# Antibody recognition of a helical site on *Aegilops tauschii* sulfhydryl oxidase

A surface that mixes charged and aromatic side chains sets a binder two tasks. It must replace the water around any charge it buries with suitable polar partners, and it must fit closely against the rings in between. This mostly helical site on the sulfhydryl oxidase of *Aegilops tauschii* subsp. *strangulata* poses both to an antibody Fv. All structures and outcomes described here come from a predictive model, and none was measured.

Target sequence: MDTKVAPLTKEEVGRATWMLLHTIAAQFPDEPTRQQKRDAKELMALLSRIYPCKECAEHFKEVLKANPVQAGSQAEFSQWLCYVHNVVNRRSKRGEPKQIL

Starting design: VH: QVQLQQSGAELVKPGASVKLSCKASGYTFTSDLIYWVKQRPGQGLEWIGEILLSNGDTNFNEKFKSKATLTVDKSSSTAYMQLSSLTSEDSAVYYCTREPLGAYWGQGTLVTVSA VL: DIQMTQSPASLSVSVGETVTITCRASENVLFVLAWYQQKQGKSPQLLVYASNNLADGVPSRFSGSGSGTQYSLKINSLQSEDFGSYYCQHTFRDPRTFGGGTKLEIK

Predicted complex (target, then binder):
Amino acid sequence: MDTKVAPLTKEEVGRATWMLLHTIAAQFPDEPTRQQKRDAKELMALLSRIYPCKECAEHFKEVLKANPVQAGSQAEFSQWLCYVHNVVNRRSKRGEPKQIL
Amino acid sequence: QVQLQQSGAELVKPGASVKLSCKASGYTFTSDLIYWVKQRPGQGLEWIGEILLSNGDTNFNEKFKSKATLTVDKSSSTAYMQLSSLTSEDSAVYYCTREPLGAYWGQGTLVTVSA
Amino acid sequence: DIQMTQSPASLSVSVGETVTITCRASENVLFVLAWYQQKQGKSPQLLVYASNNLADGVPSRFSGSGSGTQYSLKINSLQSEDFGSYYCQHTFRDPRTFGGGTKLEIK
């Protein structure tokens, strides 16, 4: 493994992050357990604290406060994630409309 | 605490333009979207459009795209809305508010268009 | 454009009554719906966001519910300070539209 690759751009990290999150949501259970709902919520909260862009992370915290995670089913979580993805893209990220699902 | 301070009331003649301001204070959001709302008596509330304070990107309700111009002064955290070719239909209170939560509204600016 | 149909347009009610205001979206707005209160001469104030979350400082006699296309704001034990106008709004996509409003008058 080559650990000396150039750092990803903000756009590349964002794209990869959204790909991972949408994949997680697509595989989320139709009838999640209480722990699975908690895990989804905790994942989003942790992401908002450690994301490697302080400005992005701070904005994501505000988005999560305004839009509490909806993880009552796979459909709910996927739709919620698509919506907040659009909110994030709306901020200052021109040229990424086709990543909005 | 975030506050939105709007400019004072305007009395203007038909055909003129007016420029309204909305200054964000309390702390600077790097990702604040400021959006503008029109309220005529008996007409309810209408979303005009929005501007991102960090870079000036805008989105508009198509109804207002030819009426309103949104700009920003990033250094003072101030959003501006210019209304052009004023008519009596433009007489209203204009509010600014911020995303994502809409918990903070400016006090409103009354614009009166009168001959 | 997503249209928000709010009903009733006005109510005249007594203190202590329970009031329900409804808002129907012409398309699914998921849960992305807010309720605002506007007292005469004042800016709108956020009451409810994301369908059923109370904004800070809002009394517990207010509650929101609904998803998809049907949403409601309920006021239990109406107080004299609750008179004014109420608006729903979706922010699911552009244009962000408001309901037509409900004027709540105290008898």

Binder residues carry the prefix H: (heavy chain) or L: (light chain), target residues have no prefix, and numbering is sequential along each chain. At the start, the heavy chain meets Glu55, Glu62, Ala66, Arg90, Arg91 and Arg94, while the light chain reaches Ala66, Pro68, Gln70, Gln79, Tyr83 and Arg90. Each design is built on, and compared with, the best so far, called the incumbent.

## The first loops and their neighbours

Changing H:leucine 33 to arginine and L:aspartate 94 to threonine is predicted to be damaging, so the starting design remains the incumbent. H:Arg33 packs against Arg90, as the leucine does, and adds a hydrogen bond to its backbone. However, Arg90 loses its salt bridges to L:Asp94 and H:Glu50, and L:Tyr49 leaves Ala66. Removing an acid while adding a base probably makes a poor environment for this target arginine.

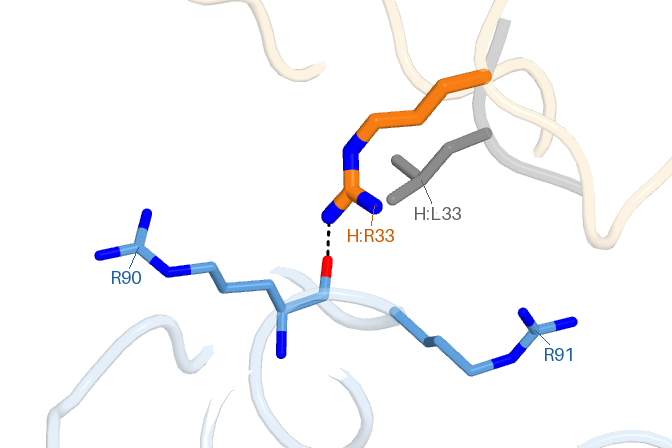
H:leucine 33 to arginine beside Arg90 and Arg91, with the old side chain in gray, the new one in orange and target residues in blue. In every panel, a dashed line is a polar contact in that particular model; the description keeps to bonds found in a majority of the models.

With H:aspartate 32 to phenylalanine and L:valine 32 to proline, predicted affinity rises, and both mutations are carried forward. The aspartate has no stable partner, whereas H:Phe32 lies against His59 and Glu62. L:Pro32 keeps the valine's contact with Tyr83. Nearby, H:Glu99 gains a hydrogen bond to His59, H:Pro100 reaches Val63 and L:Phe31 meets Asn67. The ring plausibly covers unused surface while the proline restrains its loop, though their contributions cannot be separated.

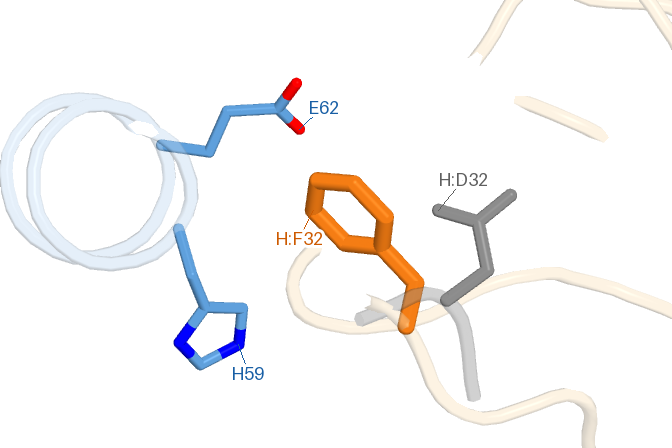
H:aspartate 32 to phenylalanine, with His59 and Glu62.

The design with H:aspartate 57 to serine and L:phenylalanine 31 to isoleucine scores below this new incumbent. H:Ser57 trades a marginal contact with Arg94 for a hydrogen bond to the Ser92 backbone and contact with Lys93. L:Phe31 spans Asn67, Trp80 and Tyr83, but isoleucine retains only Trp80. A branched aliphatic group may be a poor substitute for a broad ring on this aromatic patch.

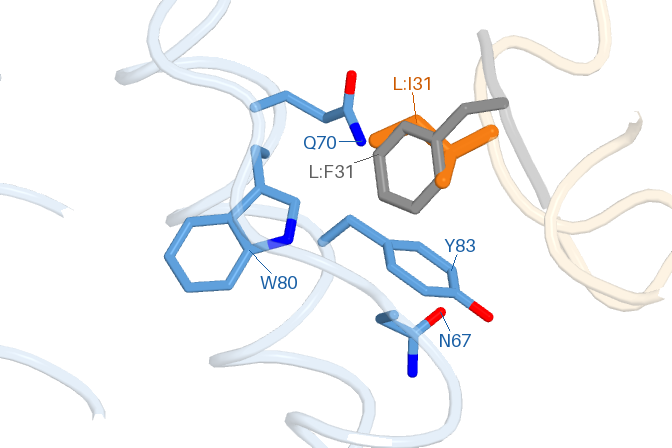
L:phenylalanine 31 to isoleucine, with Asn67, Gln70, Trp80 and Tyr83.

Combining H:threonine 28 to arginine with H:glutamate 99 to asparagine makes the antibody far less likely to bind, by the model. In the incumbent, H:Thr28 grazes Glu55 and Glu58, and H:Glu99 hydrogen-bonds to His59. The mutant cannot be placed reliably on the target, so its contacts offer no explanation.

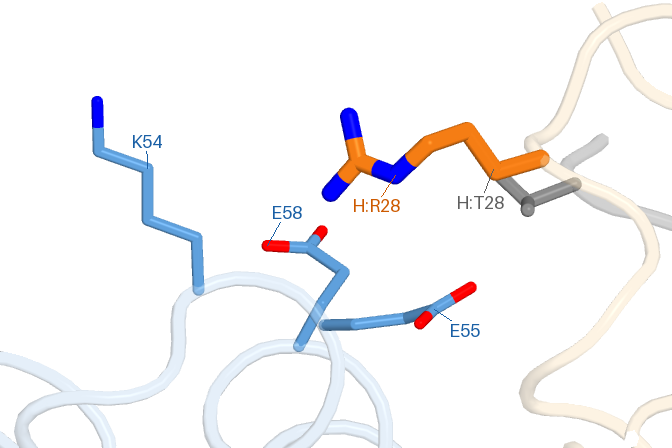
H:threonine 28 to arginine, with Lys54, Glu55 and Glu58.

## The third loops and the surroundings of Arg90

Mutating H:leucine 101 to glutamate and L:arginine 96 to methionine is expected to reduce affinity. Methionine removes a positive charge close to Arg90, but hardly touches that residue. H:Glu101 gives up the leucine's packing on Ala66 for only a glancing approach to Arg90, and H:Pro100 loses Val63. The lost packing may outweigh any relief of repulsion.

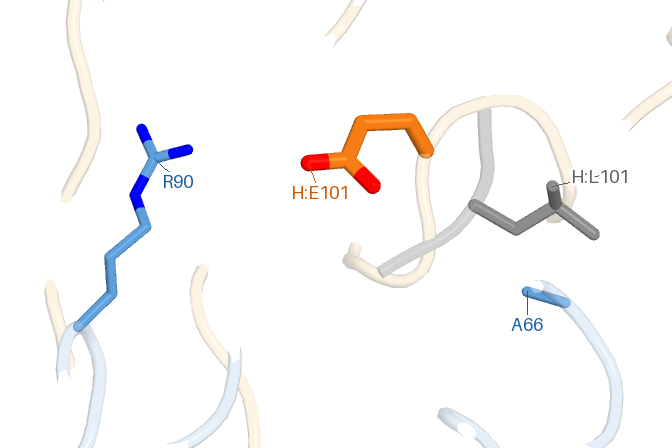
H:leucine 101 to glutamate, with Ala66 and Arg90.

Predicted affinity falls sharply with H:leucine 33 to tyrosine and L:aspartate 94 to leucine. Both original residues engage Arg90, the leucine by packing and the aspartate through a salt bridge. A leucine at L:94 cannot pair with that charge, but the model finds no dependable arrangement of the complex, and the cause remains uncertain.

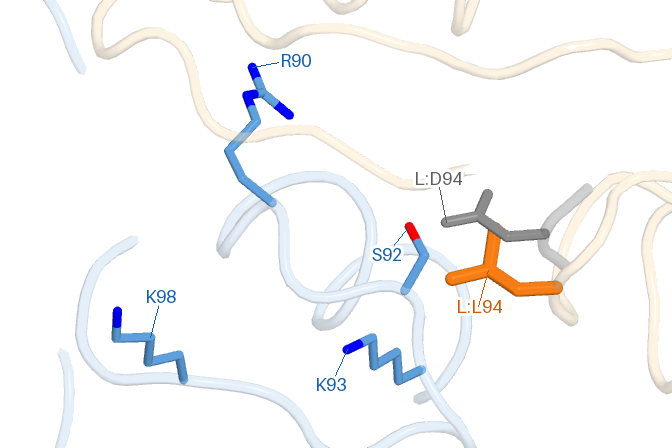
L:aspartate 94 to leucine, with Arg90, Ser92, Lys93 and Lys98.

The pairing of H:serine 31 to glutamate with L:threonine 91 to tyrosine also scores below the incumbent. H:Ser31 brushes Glu55, His59 and Arg91, while the glutamate brushes only His59 and brings a negative charge toward an acidic helix. L:Tyr91 preserves the backbone hydrogen bond to Tyr83 but loses the threonine's additional one. The small hydroxyl side chain may be better placed for that bond.

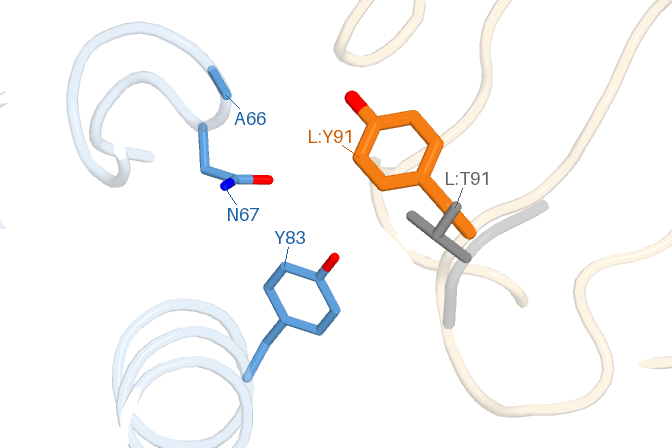
L:threonine 91 to tyrosine, with Ala66, Asn67 and Tyr83.

Changing H:leucine 101 to asparagine and L:arginine 96 to tryptophan is predicted to be advantageous, and this design becomes the incumbent. H:Asn101 still rests on Ala66. L:Trp96 replaces a like-charge encounter with packing against Arg90, and H:Leu33 extends its contact to Arg91. An indole ring is a good partner for a guanidinium group and may supply what methionine does not, although the different residues at H:101 prevent a clean comparison.

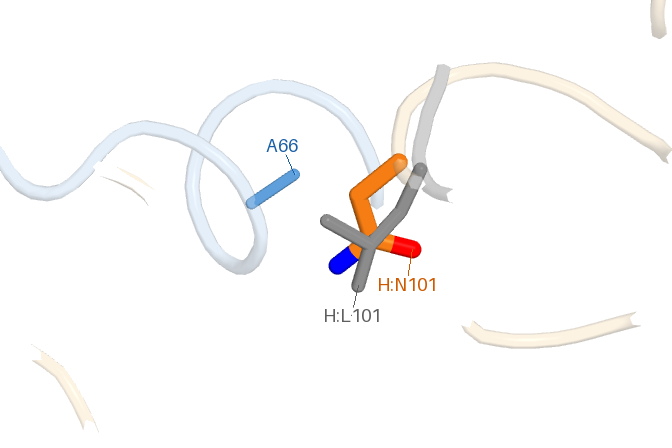
H:leucine 101 to asparagine, with Ala66.

## The centre and rim of the interface

The design carrying H:serine 31 to lysine and L:phenylalanine 92 to tryptophan scores far below the updated incumbent. Both positions go from fleeting contact to packing, H:Lys31 against Glu55 and L:Trp92 against Tyr83, although the lysine forms no salt bridge. These contacts do not account for the size of the loss.

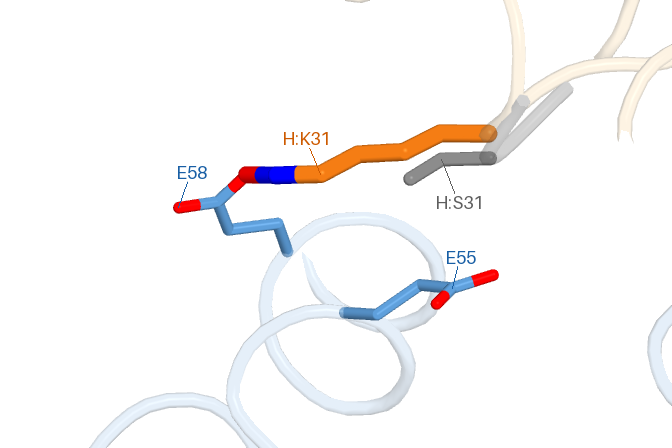
H:serine 31 to lysine, with Glu55 and Glu58.

Introducing H:glutamate 50 to threonine and H:arginine 98 to isoleucine is predicted to be severely damaging. The salt bridges from H:Glu50 to Arg90 and from H:Arg98 to Glu62 disappear, and neither replacement holds a contact with the target. Packing also lapses between H:Leu33 and Arg91, H:Glu99 and His59, and H:Pro100 and Glu62. The charge pairs seem to help seat the surrounding residues.

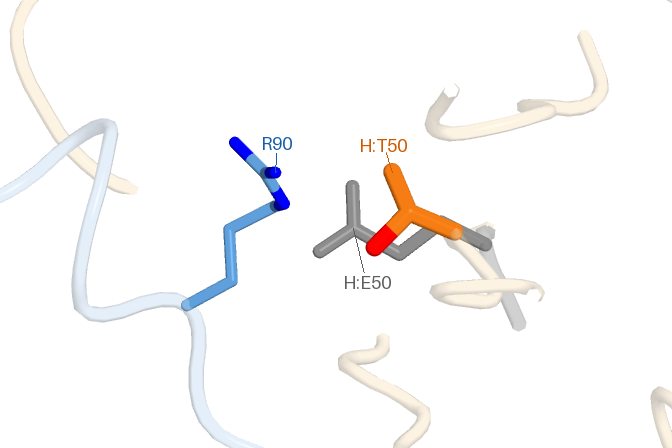
H:glutamate 50 to threonine, with Arg90.

H:proline 100 to tryptophan, together with L:tryptophan 96 to alanine, is expected to reduce affinity greatly. The proline fits against Glu62, Val63 and Ala66, whereas the tryptophan lies against Ala66, Asn67 and Val87. L:Ala96 no longer reaches Arg90. In addition, H:Phe32 leaves His59, H:Leu33 leaves Arg91, and the bridge from H:Arg98 to Glu62 breaks. Added bulk in one place and a gap in another probably shift the heavy chain.

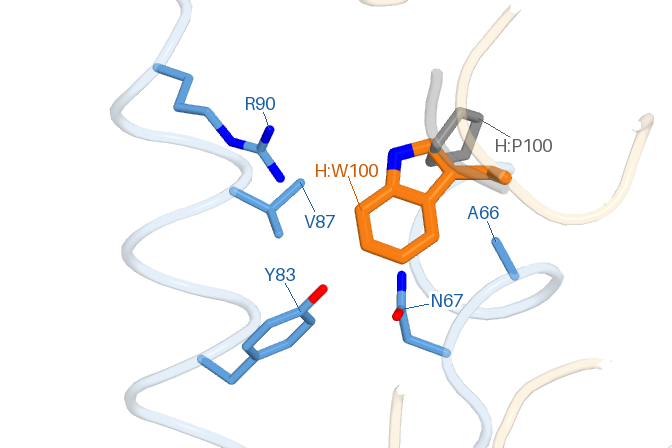
H:proline 100 to tryptophan, with the old binder laid onto the new pose beside Ala66, Asn67, Tyr83, Val87 and Arg90.

With H:glutamate 99 to aspartate and L:proline 32 to valine, the antibody is much less likely to bind, by the model. The shorter acid forms a salt bridge with Arg91 but abandons the hydrogen bond and packing at His59. L:Val32 still touches Tyr83, yet its neighbour L:Phe31 loses Asn67 and Tyr83. Side-chain reach at H:99 and loop shape at L:32 may both matter.

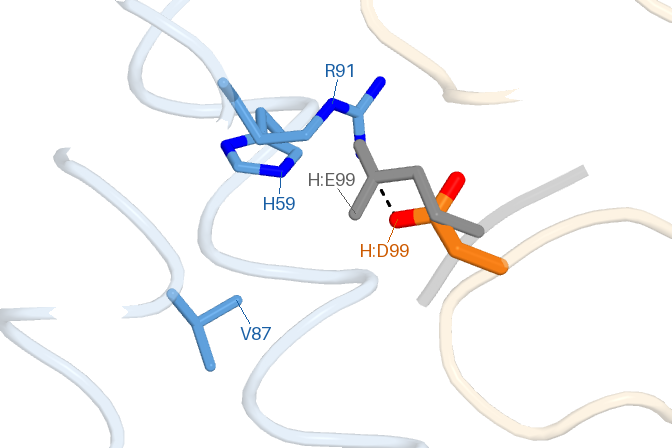
H:glutamate 99 to aspartate, with His59, Val87 and Arg91.

Predicted affinity falls when H:leucine 33 to tyrosine is paired with L:aspartate 94 to asparagine. H:Tyr33 keeps the packing on Arg90 and Arg91 and adds a hydrogen bond to the Arg90 backbone. Arg90 also gains packing from H:Glu50 and a salt bridge from H:Glu99, but neutral L:Asn94 makes no lasting contact. Threonine, leucine and asparagine at L:94 all accompany losses, suggesting that the charge matters, though H:33 changes in each case too.

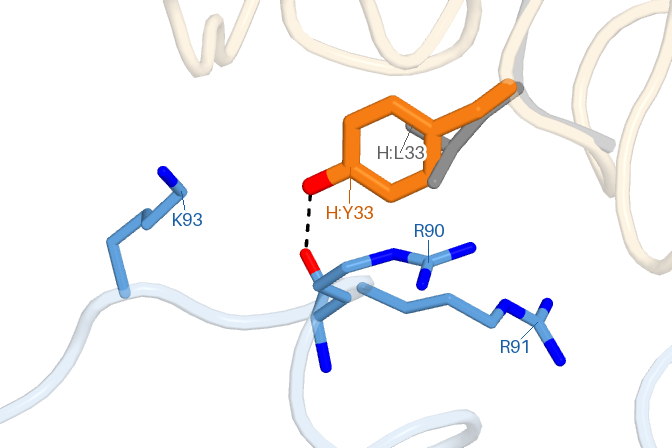
H:leucine 33 to tyrosine, with Arg90, Arg91 and Lys93.

Combining H:serine 31 to lysine with H:glutamate 99 to histidine is predicted to be strongly damaging. The lysine now packs against His59, and H:Glu50 gains packing on Arg90. H:His99, however, loses the glutamate's hold on His59 and only skims Val87 and Arg90. Either mutation could be responsible, since each position is altered in other low-scoring designs.

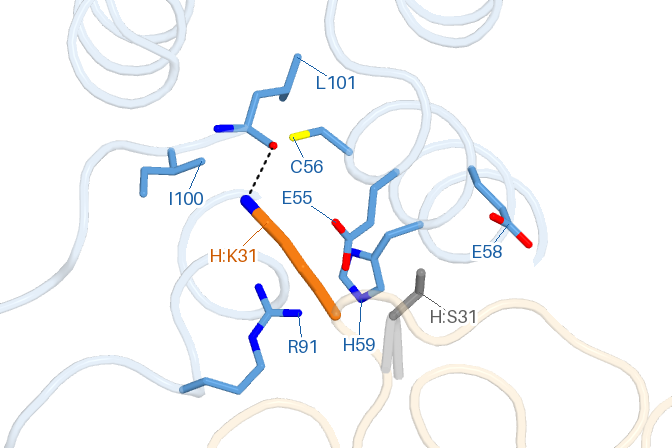
H:serine 31 to lysine, with target residues including Glu55, Glu58, His59 and Arg91.

## The light-chain edge and Arg91

The design with L:proline 32 to phenylalanine and L:tyrosine 49 to leucine scores well below the incumbent, a large loss. Each replacement keeps its predecessor's partners, Tyr83 for L:Phe32 and Ala66 and Pro68 for L:Leu49, and L:Asn53 gains Pro68. Elsewhere, L:Phe31 loses Asn67, H:Asn101 loses Ala66 and H:Leu33 loses Arg91. The altered shapes apparently disturb the fit of both chains.

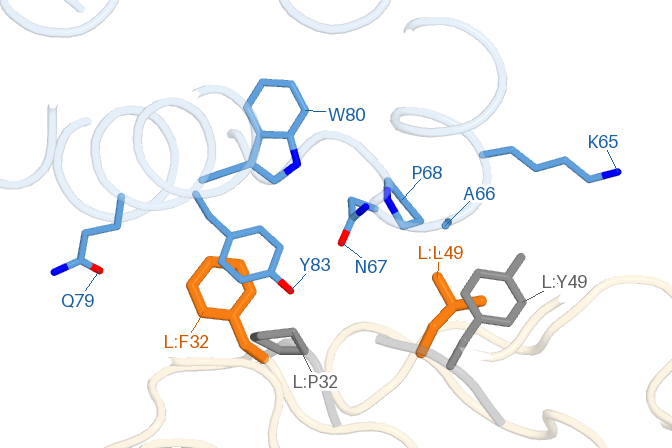
L:tyrosine 49 to leucine and L:proline 32 to phenylalanine, with target residues including Ala66, Asn67, Pro68 and Tyr83.

Mutating L:leucine 30 to alanine and L:proline 32 to valine is expected to reduce affinity substantially. Contact with Gln79 and Tyr83 survives, although alanine offers less surface. L:Phe31 again loses Asn67, as it does whenever L:Pro32 is replaced. This pattern suggests that the proline positions the neighbouring ring.

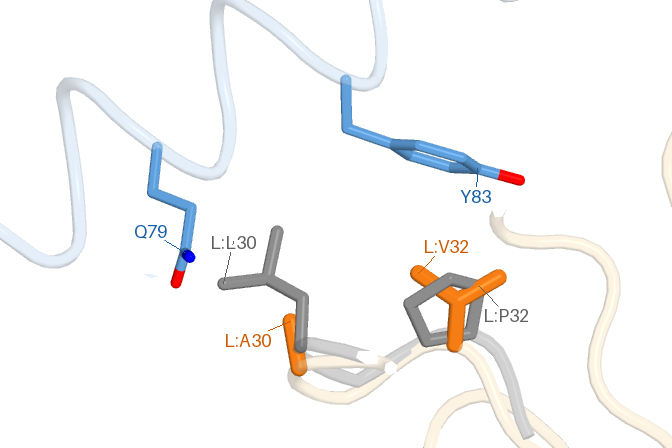
L:leucine 30 to alanine and L:proline 32 to valine, with Gln79 and Tyr83.

With H:leucine 33 to glutamate and L:leucine 30 to serine, predicted affinity falls. H:Glu33 packs against Arg91 and forms a salt bridge with it, but no longer covers Arg90, while L:Ser30 loses Gln79. H:Ser31 gains a hydrogen bond to Glu58, H:Phe32 packs on that residue, and H:Ser54 bonds to the Arg91 backbone. These gains seem not to repay the lost packing and a broken salt bridge between H:Arg98 and Glu62.

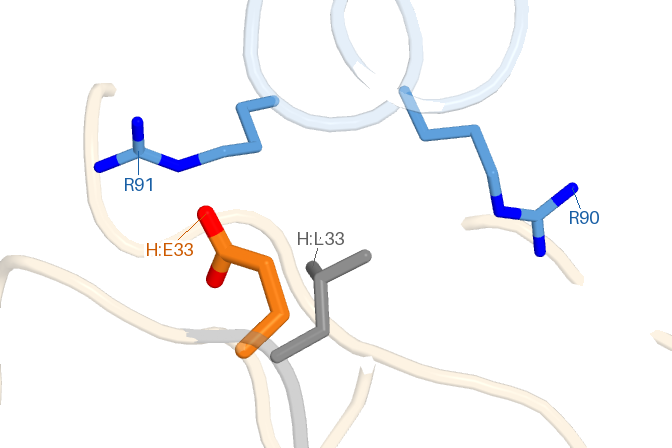
H:leucine 33 to glutamate, with Arg90 and Arg91.

## What the site asks of a binder

The best design overall carries H:Phe32, H:Asn101, L:Pro32 and L:Trp96. It scores far above the starting design, and its interface is modelled with confidence.

Its sequence: VH: QVQLQQSGAELVKPGASVKLSCKASGYTFTSFLIYWVKQRPGQGLEWIGEILLSNGDTNFNEKFKSKATLTVDKSSSTAYMQLSSLTSEDSAVYYCTREPNGAYWGQGTLVTVSA VL: DIQMTQSPASLSVSVGETVTITCRASENVLFPLAWYQQKQGKSPQLLVYASNNLADGVPSRFSGSGSGTQYSLKINSLQSEDFGSYYCQHTFRDPWTFGGGTKLEIK

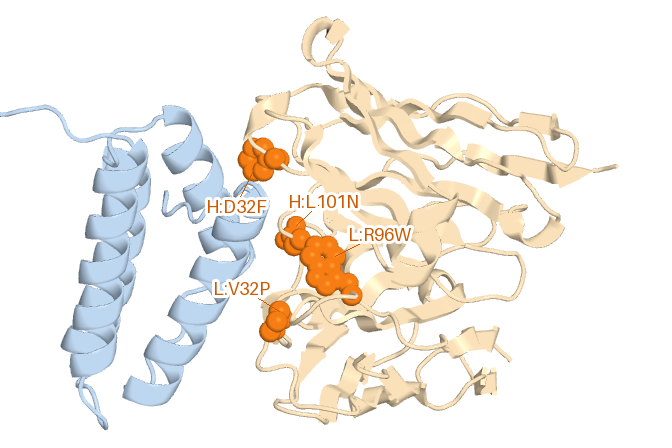
The whole final complex, with the target in pale blue, the binder in pale orange and side chains that differ from the start as orange spheres.

Because mutations come in pairs, the preference at any single position is an inference. Around Arg90, the predictions favor acids at H:50 and L:94, an aromatic ring at L:96 in place of a positive charge, and leucine at H:33 spanning Arg90 and Arg91.

Along the helix bearing His59, they favor phenylalanine at H:32, a glutamate at H:99 that reaches the histidine, and arginine at H:98 opposite Glu62. A compact proline at H:100 and a neutral residue at H:101 cover Val63 and Ala66. At the margins, H:Thr28 hydrogen-bonds to Glu58 and L:Asp56 pairs with Lys65.

Around Trp80 and Tyr83, the favored arrangement is a phenylalanine at L:31 supported by proline at L:32, with threonine at L:91 for hydrogen bonding. L:Leu30 covers Gln79, and L:Tyr49 covers Ala66 and Pro68.

The predictions argue against stripping acids from around Arg90, placing long charged side chains at H:31, or enlarging H:100, L:32 or L:91. They also argue against giving up established packing for a new hydrogen bond or salt bridge, an exchange that repeatedly accompanies lower predicted affinity at this site.